Researcher: The binder covers a surface of short helices and glycine-rich loops, with hydrophobic patches set among basic side chains. The target is a dinitrogenase iron-molybdenum cofactor biosynthesis protein from Eubacteriales.

Target sequence: MQVAVCAQEGSPDAAVDPRFGRCQCLVLVNRENNYWESIANPGINSSGGAGIQTAQTLVDRRVEAVLVGRIGPKAMAVFQRAGIKVFGGITGTVRESIDLYHRGKLPLLDGANSIAHAGMGGGFKKA

Starting minibinder, 64 residues: SKRTVKEIIDEYGDEIIKLMQKIVDELLKIYGGDKEKIIKALNQYDEEDQRDLRKLLRERGIDL

This is the structural model for those sequences.
């Protein structure tokens, strides 16, 4: 199963891009067999709906999880319906963020808690 | 051929609306009617998401 990460270039050594739906590339990594591939983000030049098109593409690829910085409600809804888990807090390179994911260091996002983490005064539930 | 953005939105419409309502509920819980803080929070989203969230806020009496 592959894990998808938004990246500035199509390599595991590329810097991550926190903007789900606006990054140049998606890097898909299967750590079990050291396989990776990249795809151009289908939504990068869209006049609208970039995040939702990107999310549907990853659903069609049956990724195990998606690692992001920021994600909007439309893209999150697509992943939630598909049962694909979304983790935040990506940093450094794709490889570094994948390592953090496998160590359980990235927070699971449920959509509403992306606002809660960015400026919460209380009241949001943790996942 | 591939589905359009509109077709995807139509397919996931119920889930999208529920999640956007939760976001609006939390914005109002945290910031009340403080329009400047709500606008700042919305800036983390794409313009289309902001537009839809602003529409839901207007339905709740908050006109940004």
């Amino acid at each position: 199963m592959q894990v998808a990460v938004c990246a500035q270039e199509g390599s595991p050594d590329a810097a991550v891009d926190p903007r789900f739906g606006r990054c140049q590339c998606l890097v898909l990594v299967n750590r079990e067999n050291n396989y990776w591939e990249s795809i151009a983000n289908p939504g990068i030049n869209s006049s609208g709906g970039a995040g939702i098109q990107t999310a549907q593409t990853l659903v069609d690829r049956r990724v195990e999880a998606v690692l992001v910085g920021r994600i909007g409600p439309k893209a999150m809804a697509v992943f939630q319906r598909a049962g694909i888990k979304v983790f935040g807090g990506i940093t450094g390179t794709v490889r570094e963020s994948i390592d953090l994911y496998h160590r359980g260091k990235l927070p699971l996002l449920d959509g509403a808690n992306s606002i809660a983490h960015a400026g919460m005064g209380g009241g949001f539930k943790k996942a | 051929s591939k589905r359009t953005v509109k077709e995807i939105i139509d397919e996931y419409g119920d889930e999208i609306i529920k999640l956007m309502q939760k976001i609006v509920d939390e914005l109002l819980k945290i910031y009340g009617g403080d329009k400047e803080k709500i606008i700042k929070a919305l800036n983390q989203y794409d313009e289309e998401d902001q537009r839809d969230l602003r529409k839901l806020l207007r339905e709740r009496g908050i006109d940004l």

Modeller: Every structure and binding outcome here comes from computation, with no measurement behind it. Substitutions are always in the binder, and the residues they touch belong to the target. Each mutant is compared with the parent sequence, the best design so far.

Researcher: What about K2G/I8Q/D49M? K2 has no steady partner, I8 rests on I52 and Q56, and D49 touches P73 and pairs with K74.

Modeller: The modelled interaction gets much weaker, and no reliable pose emerges. Losing both a hydrophobic contact and a salt bridge may be responsible.

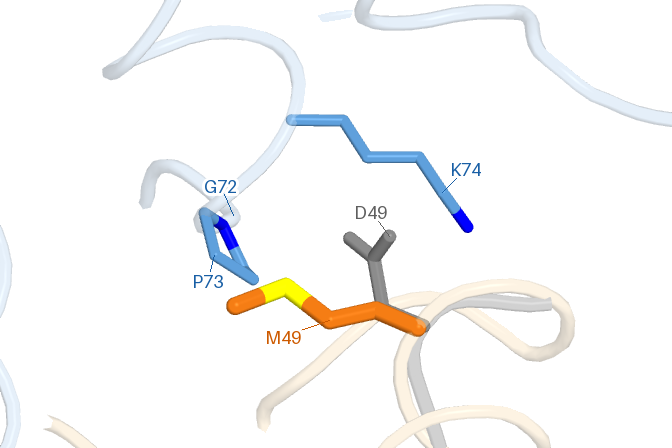
D49M on the parent's pose near G72, P73 and K74, with the old side chain gray, the new one orange and target residues blue. The close-ups each come from a single predicted structure, whose polar contacts are dashed; a bond that most other predictions lack is treated as absent in the text.

Researcher: In Y12K/I30M/Q44V, Y12 lies against V78 and R81, Q44 against R70, and I30 has no steady contact.

Modeller: The modelled interaction weakens. The binder shifts, K12 meets A77 and R81, V44 meets R19 and R70, and the binder's E15 loses its salt bridge to R81. Lysine probably suits that arginine's neighborhood less than an aromatic ring does.

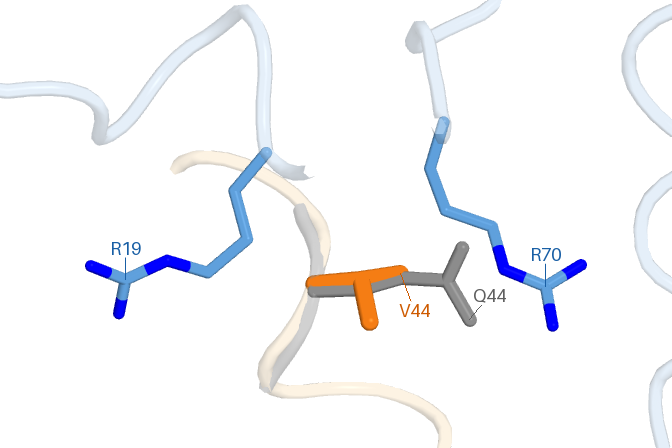
Q44V near R19 and R70, with the old binder laid onto the new pose.

Researcher: And R3S/E11W? R3 hydrogen-bonds to Q56, and E11 has a backbone hydrogen bond with R81.

Modeller: That gives a far weaker modelled interaction. S3 has no steady partner, and W11 leans on R81. Both polar links are gone, and either could matter.

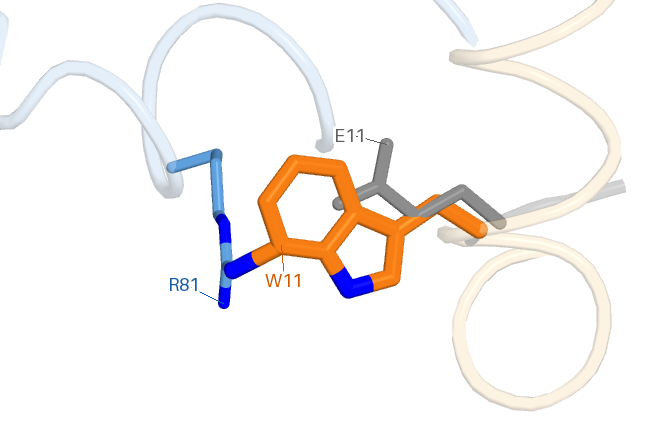
E11W beside R81, with the old binder laid onto the new pose.

Researcher: Take E48S/D49E. E48 touches G48 and bonds to the G49 backbone, while D49 contacts P73 and K74.

Modeller: The modelled interaction gets stronger, so this becomes the parent sequence. S48 hydrogen-bonds to the G48 backbone and K74. E49 spans G72 to K74 and bonds to the K74 backbone. A small hydroxyl beside a longer acid seems to fit these loops, even though salt bridges to K74 disappear.

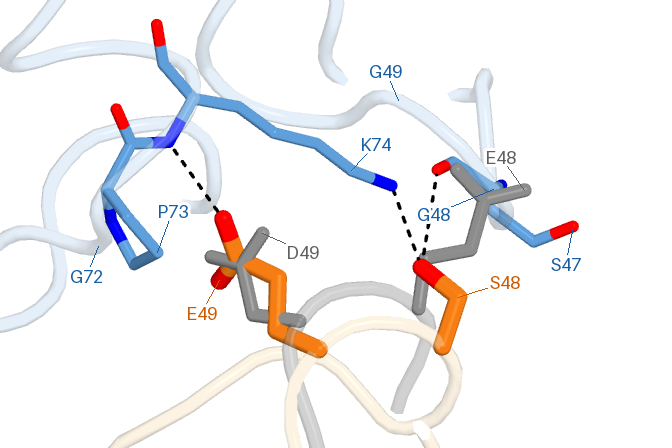
D49E and E48S with target residues S47 to G49 and G72 to K74.

Researcher: How does I23V/Y31R/Q44E fare? I23 sits on P73 and I115, Y31 has no steady partner, and Q44 meets R70.

Modeller: It is much weaker in the model. E44 forms a salt bridge with R70, but V23 only grazes A112. The new charge pair apparently cannot make up for lost hydrophobic packing.

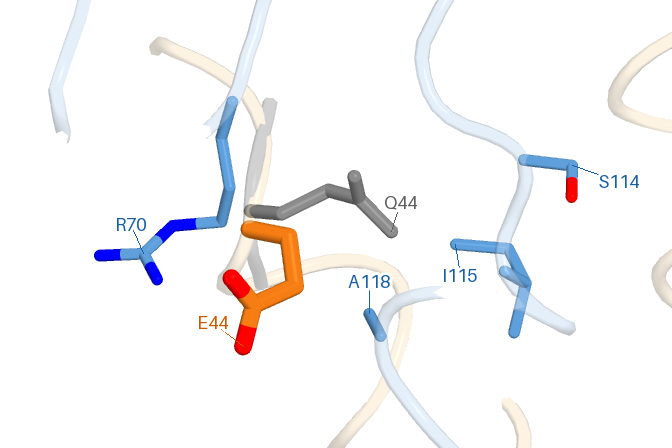
Q44E near R70, S114, I115 and A118.

Researcher: Q44L/D46N changes that R70 contact along with D46, which pairs with the target's R22 in the starting design.

Modeller: The modelled interaction weakens sharply. L44 reaches R70 and A118, while N46 just brushes G48. Removing an acid near basic target residues is a plausible cause.

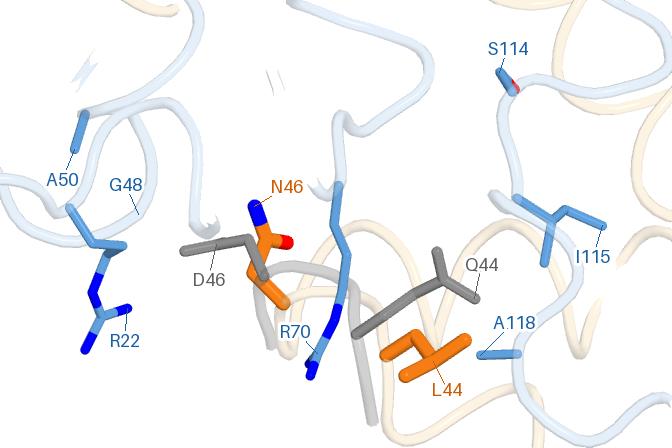
Q44L and D46N near R22, G48, R70 and A118.

Researcher: What of I8L/L19V/E59K? I8 touches I52, L19 covers P73, M76, A77 and Q80, and E59 has no steady contact.

Modeller: Predicted binding is far weaker. The pose moves, L8 lands on V78, and V19 keeps only P73. Valine is probably too short for that patch.

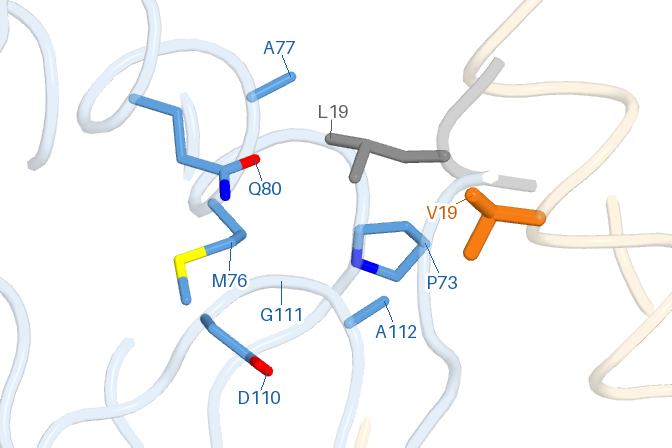
L19V near P73, M76, A77 and Q80.

Researcher: L19E/K22D replaces the same leucine and a lysine that grazes A112.

Modeller: The modelled interaction becomes much weaker. E19 holds only P73, D22 has no steady partner, and the shifted binder loses its E11 links to R81. A carboxylate likely sits poorly on this largely nonpolar patch.

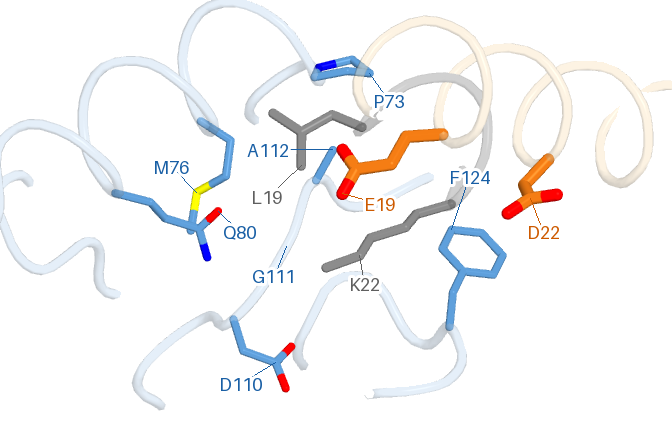
L19E and K22D near P73, M76, Q80, D110 and A112.

Researcher: In E26I/Y45H, E26 contacts A112 and I115, and Y45 lies over G72 and P73.

Modeller: This weakens the modelled interaction. I26 touches A112, N113 and A116, while H45 moves to I115. Losing tyrosine's cover of the glycine and proline may be the cost.

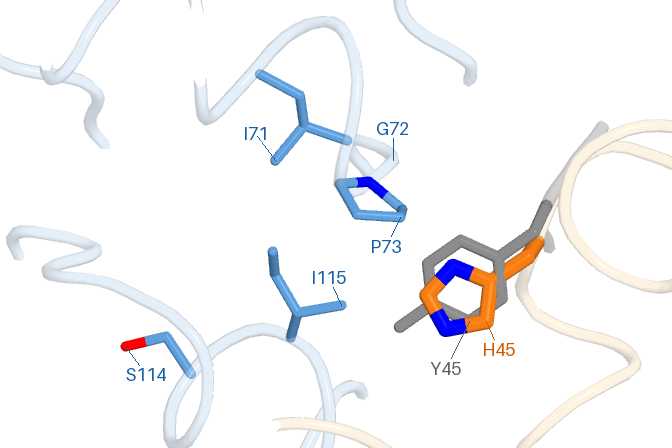
Y45H near G72, P73 and I115.

Researcher: Consider I8L/K22V, where I8 touches I52 and K22 grazes A112.

Modeller: The modelled interaction strengthens, and both substitutions enter the parent sequence. L8 reaches I52 and Q56, and V22 settles on A112. The binder's D46 also pairs with K74, and its Y31 meets M120. Better nonpolar fit may help, though neither substitution is isolated.

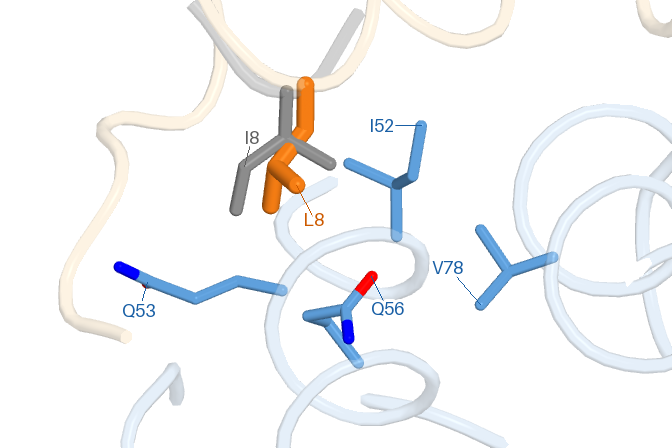
I8L among I52, Q53, Q56 and V78.

Researcher: And L8I/L19S? L8 rests on I52 and Q56, and L19 still spans its patch from P73 to Q80.

Modeller: We see a much weaker modelled interaction. The binder slides, I8 ends up on V78 and R81, and S19 retains only P73. Serine presumably offers too little hydrophobic surface.

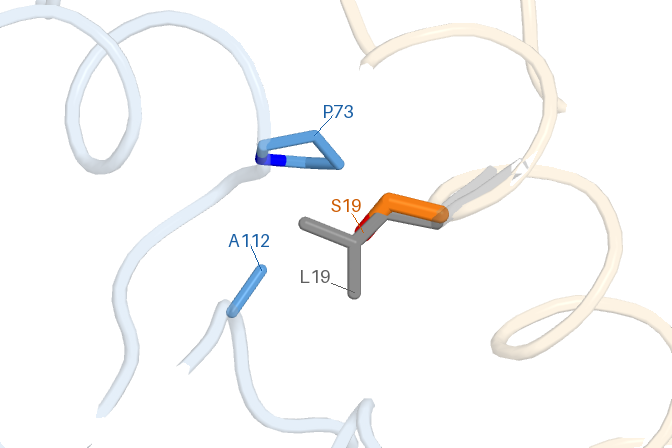
L19S near P73 and A112, with the old binder laid onto the new pose.

Researcher: I9H/L19R alters that leucine and I9, which touches I52 and K74.

Modeller: Predicted binding gets weaker. H9 keeps both neighbors and adds a hydrogen bond to K74. R19 of the binder bonds to Q80 and touches M76 and A77, but leaves P73. The added bonds apparently do not replace snug hydrophobic contact.

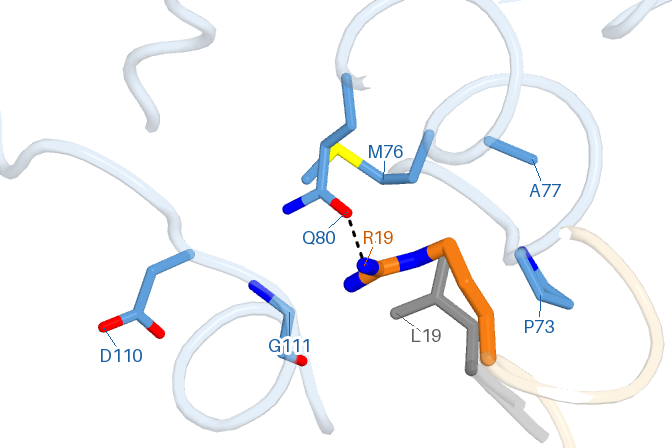
L19R near P73, M76, A77 and Q80.

Researcher: What happens with I9L/E49D? I9 contacts I52 and K74, and E49 spans G72 to K74 with a bond to the backbone.

Modeller: The modelled interaction is essentially unchanged, and the parent sequence stays. L9 keeps the same partners. D49 holds P73 and K74 without that bond, suggesting either acid can serve.

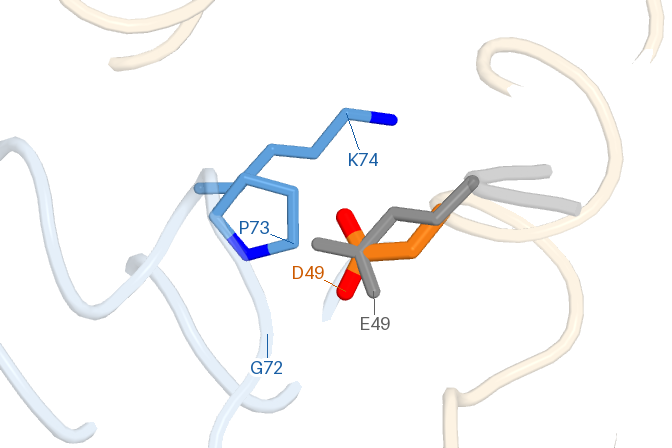
E49D beside G72, P73 and K74.

Researcher: In Y31W/D46L, Y31 touches M120, while D46 meets G49 and pairs with K74.

Modeller: The modelled interaction is far weaker, with no dependable pose to inspect. The missing acid is a suspect, although tryptophan's bulk could contribute.

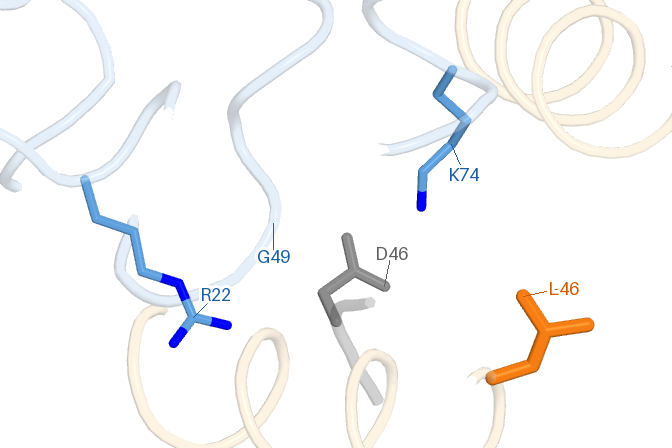
D46L on the parent's pose near R22, G49 and K74.

Researcher: How about L19F/Q44L, at the P73 to Q80 patch and the R70 contact?

Modeller: It comes out weaker in the model. F19 keeps leucine's partners and adds G111, and L44 touches the target's R19 and R70. The binder's Y31 leaves M120, but the contacts offer no clear explanation.

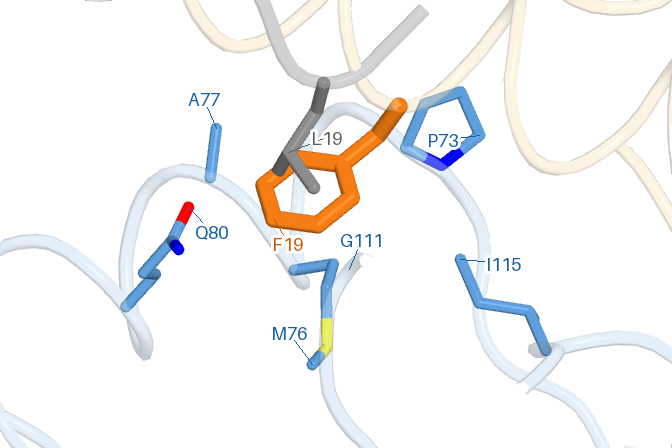
L19F near P73, M76, A77, Q80 and G111.

Researcher: D46I/E49K replaces two acids that contact K74, one through a salt bridge and one through its backbone.

Modeller: The modelled interaction weakens greatly, and the binder cannot be placed reliably. Removing both negative charges and putting lysine near K74 probably makes this region repulsive.

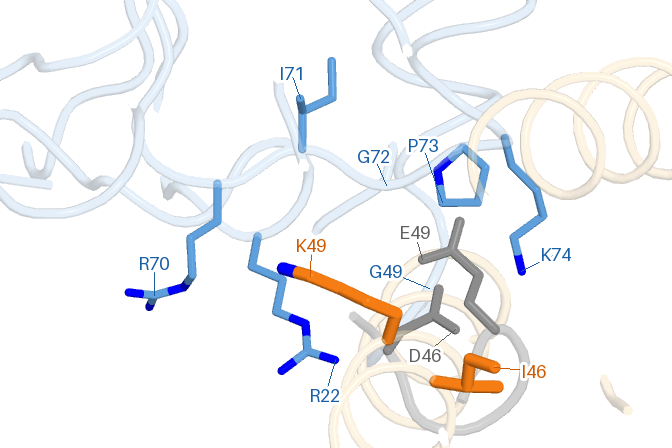
E49K and D46I on the parent's pose near R22, G49, R70 and K74.

Researcher: Then K2N/D14E/V22K? K2 and D14 have no steady partners, and V22 rests on A112.

Modeller: The modelled interaction gets stronger, making this the parent sequence. N2 and E14 still lack steady contacts, and K22 only skims A112. Elsewhere, the binder's R3 gains a backbone hydrogen bond with Q53, and its E26 and L27 return to I115. The benefit seems indirect.

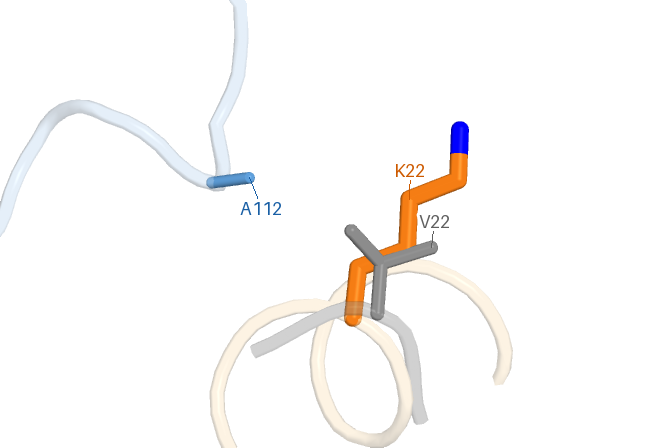
V22K beside A112.

Researcher: With V5A/Y45E, V5 touches G49 and Q53, and Y45 covers G72 and P73.

Modeller: A weaker modelled interaction results. A5 keeps only Q53, and E45 turns to the target's R19. As with histidine, leaving G72 and P73 may be costly.

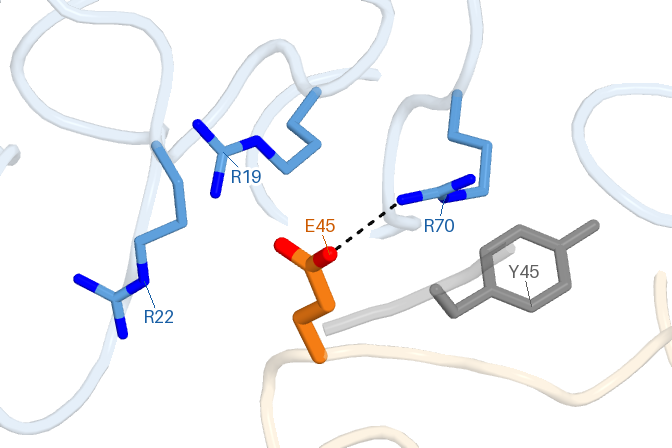
Y45E near R19, R22 and R70, with the old binder laid onto the new pose.

Researcher: And E26D/D46N? E26 lies on I115, and D46 on A50.

Modeller: The modelled interaction gets weaker. D26 moves to A116, N46 hydrogen-bonds to the G48 backbone, and the binder's L27 leaves I115. Reduced cover of I115 or the lost charge could explain it.

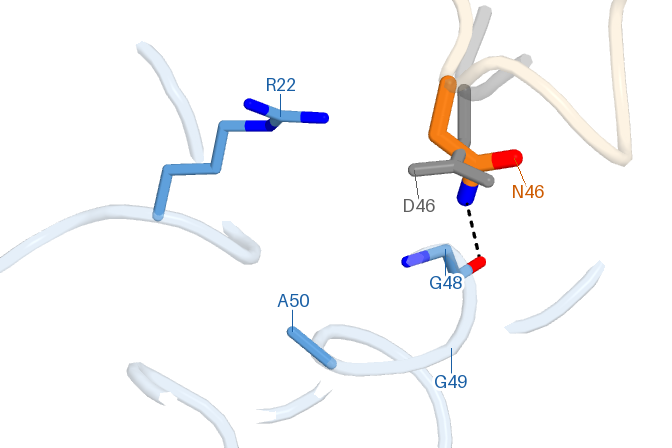
D46N near R22, G48, G49 and A50.

Researcher: Which design is best overall, and what does this target want?

Modeller: The best carries K2N/I8L/D14E/E48S/D49E. Its modelled interaction is far stronger than the starting design's, and its interface is confidently predicted.

Final sequence: SNRTVKELIDEYGEEIIKLMQKIVDELLKIYGGDKEKIIKALNQYDESEQRDLRKLLRERGIDL

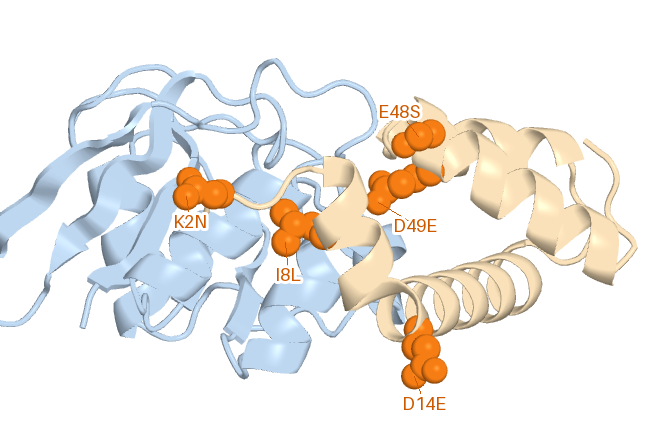
The final complex, with the target pale blue, the binder pale orange and side chains that differ from the start as orange spheres.

Modeller: The predictions favor a hydrophobic face on the binder's first helix: L8 on I52 and Q56, Y12 on A77, V78 and R81, L19 across P73, M76, A77 and Q80, and I23 on P73. The binder's E11 and E15 pair with R81, while its E26 and L27 cover I115. Against the target's loops, they favor tyrosine at binder position 45, aspartate at 46, serine at 48 and either acid at 49.

They disfavor shrinking, charging or enlarging the binder's L19, shortening I23, replacing Y45 with histidine or glutamate, and stripping acids from around the target's K74. Because the substitutions come in groups, each preference remains an inference.